# Editing an antibody Fv against a Sinorhizobium OmpR/PhoB-type domain

The target is an OmpR/PhoB-type domain-containing protein from Sinorhizobium, possibly just one domain of it: MRGCLTPAEIRVFDKLLASGPEGIAKVDLSIHLFGDLGTAESKMNRTAKLVSRIRQKLDRYGYHIQRNPPLKHGVYRLIPEAA

The starting antibody Fv is: VH: QVQLVQSGAEVKKPGSSVKVSCKASGGSFSEYPYSWVRQAPGQGLEWMGWIIPPFGIPNYAQKFQGRVIITADESSNTAYMELNSLKSEDTAVYYCAKAEIIPLGEGGRNKRMVIDIWGQGTMVTVSS VL: DIVLTQTPLSLPVSLGDQASISCRSSQSLLFSNGNSALHWYLQKPGQSPKLLIYKASNRYSGVPDRFSGSGSGTDFTLKISRVEAEDLGVYFCSQGYYLTSHTFGAGTKLELK

Predicted starting complex, target first:
């Protein structure tokens, strides 16, 4: 088990890490986590909540989960703090 | 205070791989990044990369990208460095080291790593 | 990559001398609040490196006050006010300006005349 992360947070983070510099669409991340069941709004809200928890835990290490990178609305990507 | 104990010396043939372990004790393993630094005989220090254990985020020096794999196992408080496709030029002492994360900017910003505690080193000799 | 140039590469001294070691960075290591991402290590013969100074001028825990660091941005100096036998070895400067990379200077060997 990875110390400070819950099982759900591990699933989110591993997907973000695997998505690389292009990131992953929020919709696609929500389907990865919760499948097709439930409303899109509910899955998106739960996804955002998990991303927010992970973001707080990453802060001490100087990494960010960027939302809506330039020209990429509705995308999350993992980036290190710029110099 | 954290202590780092590395696996023993190894003799390897060219083209093979080596995996060095680094067991941490005396602190919280997951709290700190772990770096790997090597030193060829009579030479200076060469940073290879690091890992942030709870997230599994590795960073590799460009020279070693594609040949080095740095991993961490929280269940055993152990970091690992694997170097593939060994050549005689890879003969060196390999150090693991723990870093502190400190803010260098205002308001706690610009967090950067400072290597502070080093393991005893592992001699890896690559020869025919 | 950020290159660190140390001078001199070899520094012969007598015990009790003052020693001064320079490290120059190919780019500024300075952050807006005045901190510089430059650190100093000592590697004694047959031993692992040990941290002496971090952020250019801060002594690490247990480091004697005869060691002092100074400088900012690109030019840095490590001074030893009165060299003792236990101070002999190789001194390395190191930079951590970017989160994702580190480099070391080539080292300065402090040795007896």

The site on the target combines helical residues (F13, L17, I54 and K57 through Y61), strand residues (Y63, L78, P80), and loop residues at G62 and near both termini. Antibody residues are labelled heavy or light and numbered sequentially along each chain.

Every effect reported here rests on structure prediction, so structures and outcomes alike are computed, not measured. Each mutant is built on the current lead, the best design so far, and compared with it.

## Heavy G56H + I101V

These edits sit in CDR-H2 and CDR-H3. The starting Fv has no reliable placement on the target, so the old contacts are unknown.

The mutant is predicted to associate more readily and becomes the current lead. Heavy H56 lies against target R2, and heavy V101 against target Y61. Histidine offers a ring where glycine had no side chain, and valine may fit better than isoleucine, but this comparison cannot divide the credit.

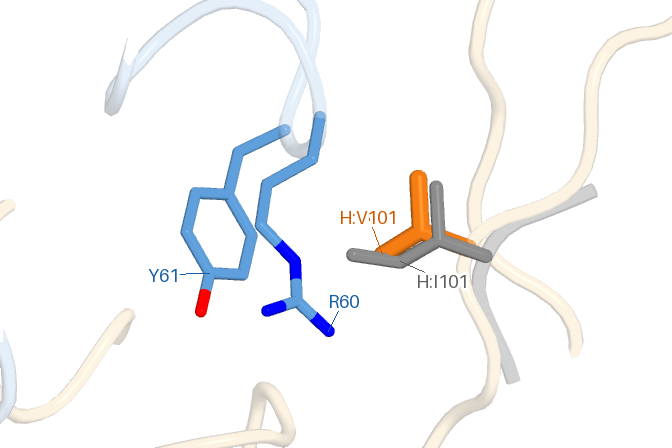
Heavy I101V beside target R60 and Y61, with the old side chain gray, the new one orange and the target blue. Each close-up shows one of several predicted models, with close polar atoms joined by dashes; a bond that most other predictions lack is treated as absent in the text.

## Heavy R109G + light Y97S

Heavy R109, in CDR-H3, only grazes target E81. Light Y97, in CDR-L3, rests on target A83.

The pair greatly weakens predicted binding and is dropped. The model can no longer place the Fv with confidence. Losing a positive charge near the target's acidic tail, losing the aromatic ring or loosening CDR-H3 could each contribute.

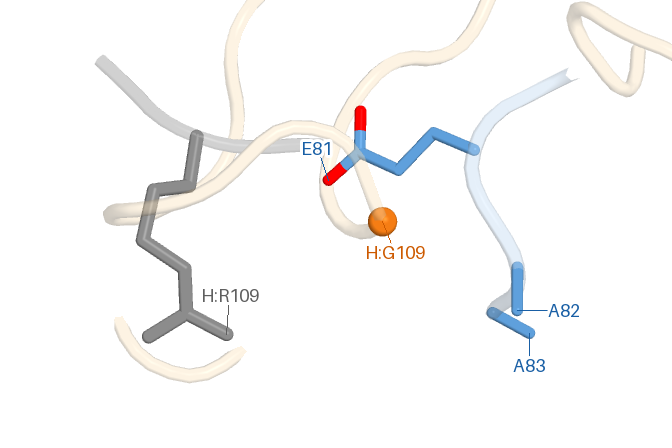
Heavy R109G, overlaid on the lead's pose, near target E81, A82 and A83.

## Heavy N110L + K111T

In CDR-H3, heavy N110 hydrogen-bonds to target E81 through both side chain and backbone. Heavy K111 forms a salt bridge with target D59, hydrogen-bonds to its backbone, leans on R60 and reaches E81 with its own backbone.

This mutant is predicted to bind far less strongly, so the lead stays. No dependable pose remains. Leucine has no polar group and threonine is short and uncharged, so together they probably suit these acidic residues poorly.

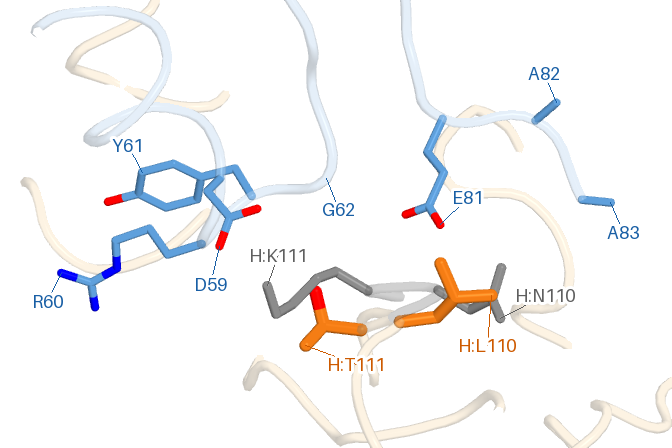
Heavy N110L + K111T, overlaid on the lead's pose, with target D59, R60 and E81.

## Heavy F55D + V101Y

Heavy F55, in CDR-H2, nestles among target L5, F13, K57, L58 and Y61. Heavy V101 touches target Y61.

The edits seem to hurt predicted binding badly and are discarded. The complex has no clear arrangement. Aspartate would be costly to bury in that largely hydrophobic pocket, and tyrosine may crowd the space valine fills. Either could be responsible.

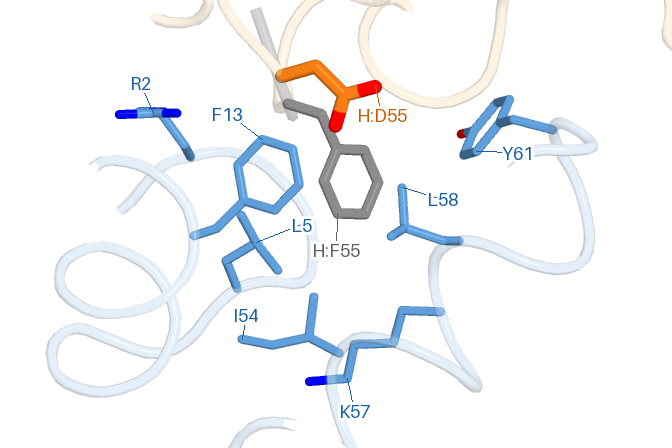
Heavy F55D, overlaid on the lead's pose, among target L5, F13, K57, L58 and Y61.

## Heavy W50Y

Heavy W50, at the start of CDR-H2, makes no consistent contact with the target.

Tyrosine makes the Fv a better binder in the prediction, and this becomes the current lead. Heavy Y50 both packs against and hydrogen-bonds to target Y63, while heavy P54 gains contact with target Y61. The smaller ring and its hydroxyl probably reach a partner that tryptophan could not.

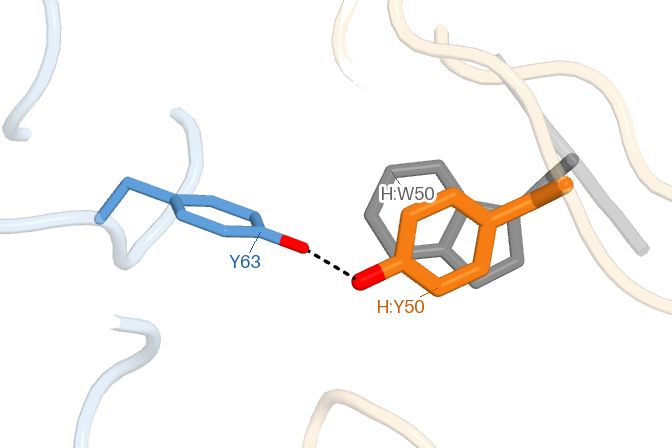
Heavy W50Y next to target Y63.

## Heavy S30N

Heavy S30, in CDR-H1, just brushes target Y61.

After the edit, predicted affinity is about the same, and serine stays. Heavy N30 hydrogen-bonds to target Y61 through its backbone. That bond needs no particular side chain, which may be why asparagine adds little.

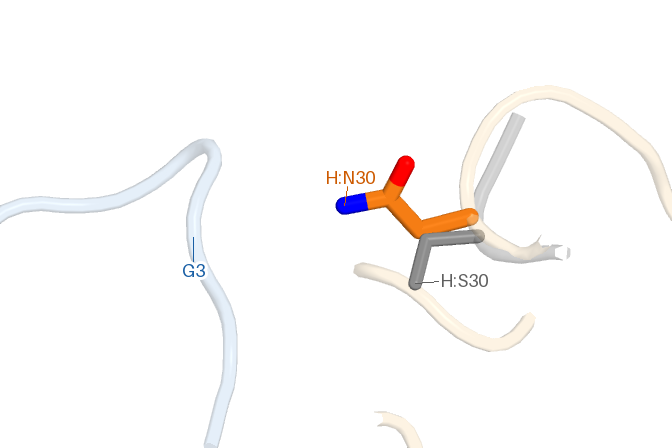
Heavy S30N near target G3.

## Light Y97H

Light Y97 lies against A83, the last residue of the target sequence.

The mutant is predicted to associate less readily and is set aside. Light H97 holds no steady contact. Heavy P54 picks up target C4, but heavy I57 loses target L78 and heavy K111 loses target G62. Tyrosine's larger ring may help seat the Fv across the whole site.

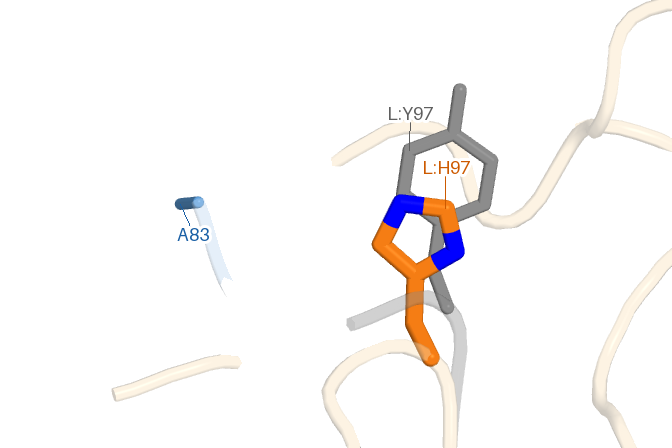
Light Y97H near target A83.

## Light L99N

Light L99, in CDR-L3, packs against target G62, Y63 and P80.

The edit sharply weakens modelled binding, so leucine stays. The Fv no longer settles into a reliable pose. Asparagine is similar in size but polar, which suggests that this patch needs a nonpolar side chain.

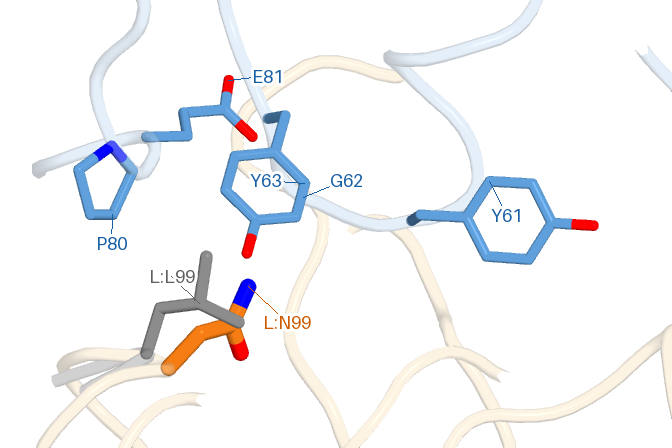
Light L99N with target G62, Y63 and P80.

## Heavy I52T

Heavy I52, in CDR-H2, touches both Y61 and Y63 of the target.

This mutant is expected to bind much less strongly and is rejected. Its position on the target becomes uncertain. Threonine keeps the branched shape but is shorter and more polar, so it probably cannot pack as well against the two rings.

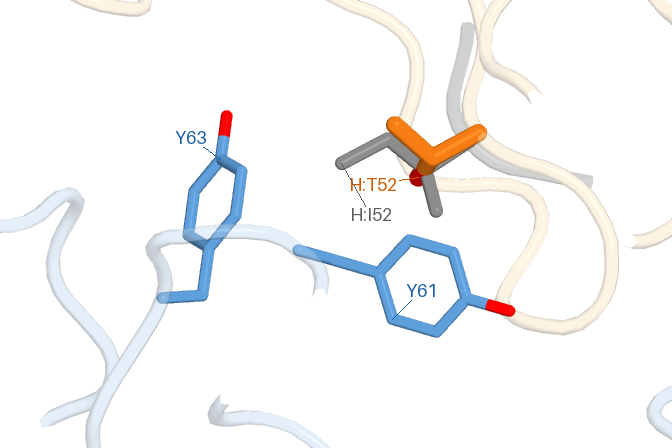
Heavy I52T beside target Y61 and Y63.

## Heavy P58T

Heavy P58, in CDR-H2, has no lasting contact with the target.

The edit seems to help predicted binding greatly, giving a new lead. Heavy T58 makes no steady contact either. Elsewhere, heavy S30 gains a backbone hydrogen bond to target Y61 and heavy P33 packs on that residue, while heavy P54 leaves it and heavy F55 loses target C4.

These shifts do not clearly explain so large a gain. Removing proline's backbone constraint may let the loop settle more favorably.

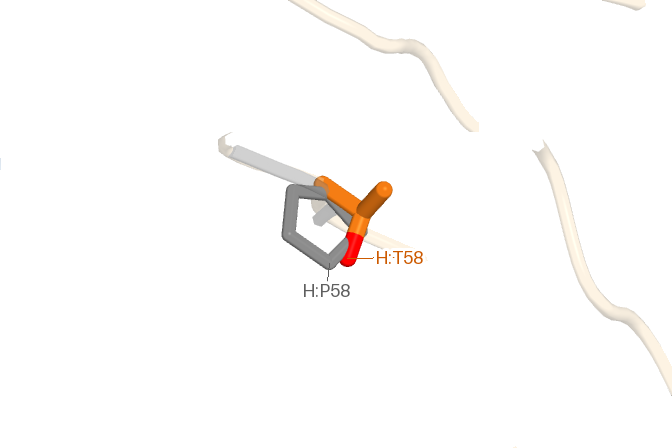
Heavy P58T, with no target residue close enough to be drawn.

## Heavy P54E

Heavy P54, in CDR-H2, hydrogen-bonds through its backbone to target R2.

Glutamate makes the Fv inferior to the current lead in the prediction, so proline stays. Heavy E54 keeps the R2 bond, touches target G3, hydrogen-bonds to target Y61 and the C4 backbone, and forms a salt bridge with target R60. However, heavy E31 loses its bonds to R60 and Y61. The new glutamate seems to take over existing partners, and the loop may also miss proline's rigidity.

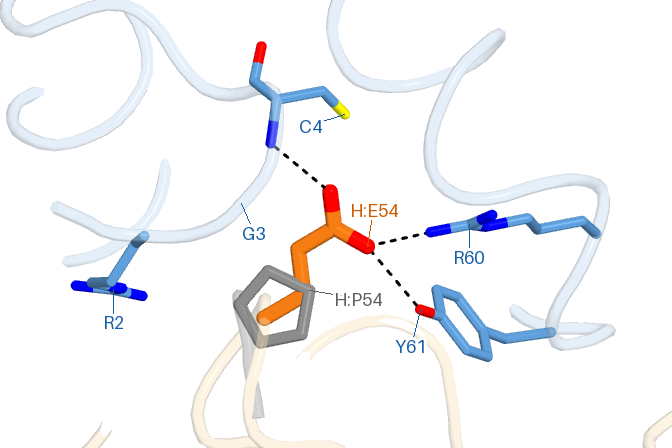
Heavy P54E among target R2, G3, C4, R60 and Y61.

## Heavy S30R + light L99R

Heavy S30 has its backbone bond to target Y61, and light L99 covers target G62, Y63 and P80.

With both edits, predicted affinity is far lower, and neither is kept. Heavy R30 lies against target G3 and C4. Light R99 keeps target P80 and hydrogen-bonds to the G62 and E81 backbones, but gives up Y63. Heavy P54, heavy R112 and light Y97 lose their holds on target R2, A82 and A83, respectively.

Losing the leucine is a plausible cause, given light L99N, though heavy S30R may share the blame.

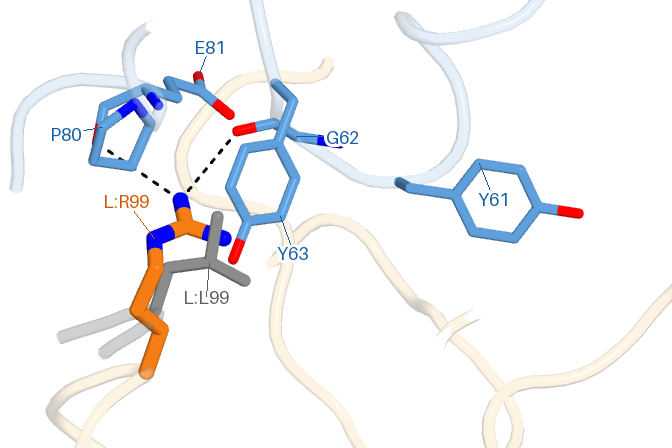
Light L99R with target G62, Y63, P80 and E81.

## Heavy H56G

Heavy H56 rests against target R2, and this edit restores the starting glycine.

The mutant is predicted to associate less readily, so histidine stays. Heavy G56 only skims target L17, and heavy K111 trades its bond to the target D59 backbone for packing there. This single edit shows that histidine contributes in the current lead, probably through its contact with R2.

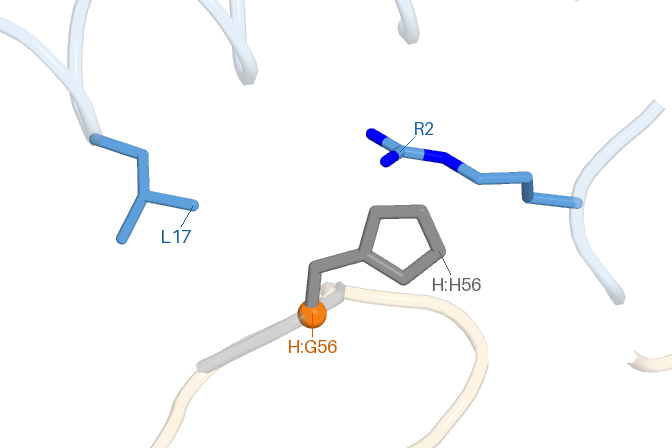
Heavy H56G near target R2 and L17.

## Heavy E31Y

Heavy E31, in CDR-H1, forms a salt bridge with target R60 and a backbone hydrogen bond to target Y61.

The edit leaves computed binding essentially unchanged and is not carried forward. Heavy Y31 keeps the backbone bond and both packs on and hydrogen-bonds to R60, while heavy N59 gains a hydrogen bond to target Y63. These contacts apparently make up for the lost charge pair.

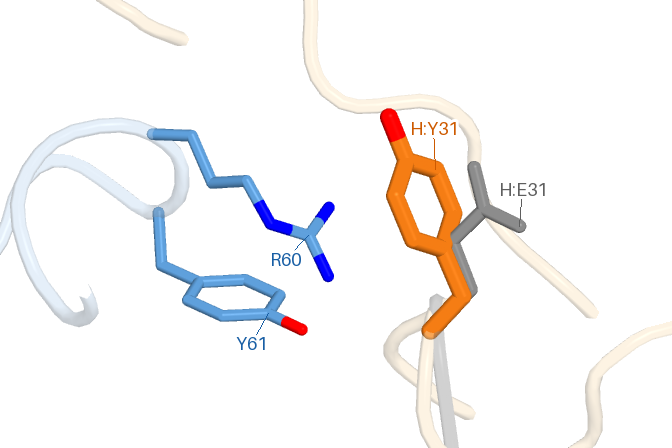
Heavy E31Y beside target R60 and Y61.

## Light T100D

Light T100, in CDR-L3, packs against target P80.

This mutant is predicted to bind less strongly, so threonine stays. Light D100 has no stable contact, and new contacts from heavy N59 to target Y63 and heavy K111 to target D59 do not compensate. A carboxylate is probably a poor partner for proline's nonpolar ring.

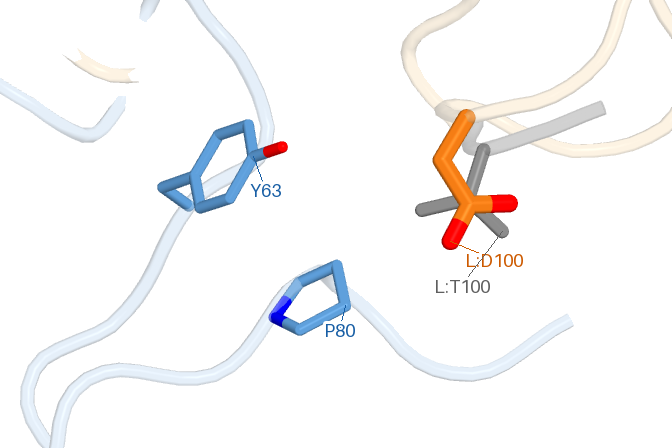
Light T100D near target Y63 and P80.

## Heavy N110K

In the current lead, heavy N110 bonds to target E81 through its backbone alone.

The edit seems to matter little for predicted binding, and the lead stands. Heavy K110 lies along target E81 and hydrogen-bonds to the A82 backbone, and heavy N59 bonds to target Y63. Meanwhile, heavy K111 loses both its salt bridge and its hydrogen bond to target D59. Gains and losses appear to cancel.

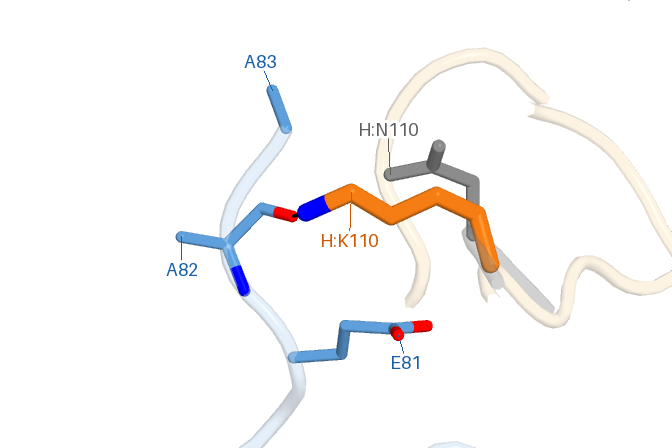
Heavy N110K beside target E81, A82 and A83.

## Heavy W50Y + G56H + P58T + I101V

The best design carries these four edits and the original light chain. It is predicted to bind far better than the start, with moderate confidence in the interface.

Its sequence is: VH: QVQLVQSGAEVKKPGSSVKVSCKASGGSFSEYPYSWVRQAPGQGLEWMGYIIPPFHITNYAQKFQGRVIITADESSNTAYMELNSLKSEDTAVYYCAKAEVIPLGEGGRNKRMVIDIWGQGTMVTVSS VL: DIVLTQTPLSLPVSLGDQASISCRSSQSLLFSNGNSALHWYLQKPGQSPKLLIYKASNRYSGVPDRFSGSGSGTDFTLKISRVEAEDLGVYFCSQGYYLTSHTFGAGTKLELK

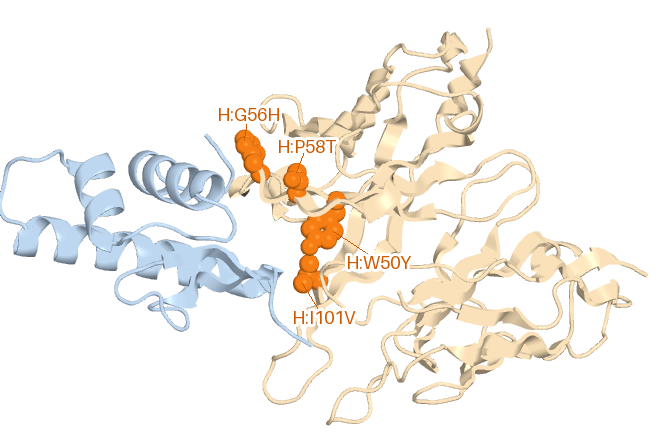
The whole final complex, with the target pale blue, the Fv pale orange and the side chains that differ from the start as orange spheres.

## What this target wants from a binder

The predictions favor hydrophobic packing around target Y61 and Y63, led by CDR-H2. Heavy I52 spans both rings, and a tyrosine at heavy 50 adds a hydrogen bond to Y63. Heavy F55 fills the neighboring pocket and heavy V101 touches Y61, although neither is tested alone. The same models prefer histidine over glycine at heavy 56, against target R2, and proline over glutamate at heavy 54. They strongly prefer threonine over proline at heavy 58, despite its lack of direct contact.

On the light chain, they favor leucine at 99, a large aromatic at 97 and threonine over aspartate at 100, covering the target from G62 and Y63 across to P80 and A83.

The polar rim looks more forgiving. Heavy 30 accepts serine or asparagine, heavy 31 glutamate or tyrosine, and heavy 110 asparagine or lysine. Heavy R109 and K111, near the target's acidic residues, are safest left alone, since each is replaced only in a double mutant that fares badly.

Above all, the predictions argue against trading nonpolar packing at heavy 52 or light 99 for polar side chains, and against adding hydrogen bonds or salt bridges that merely displace existing ones.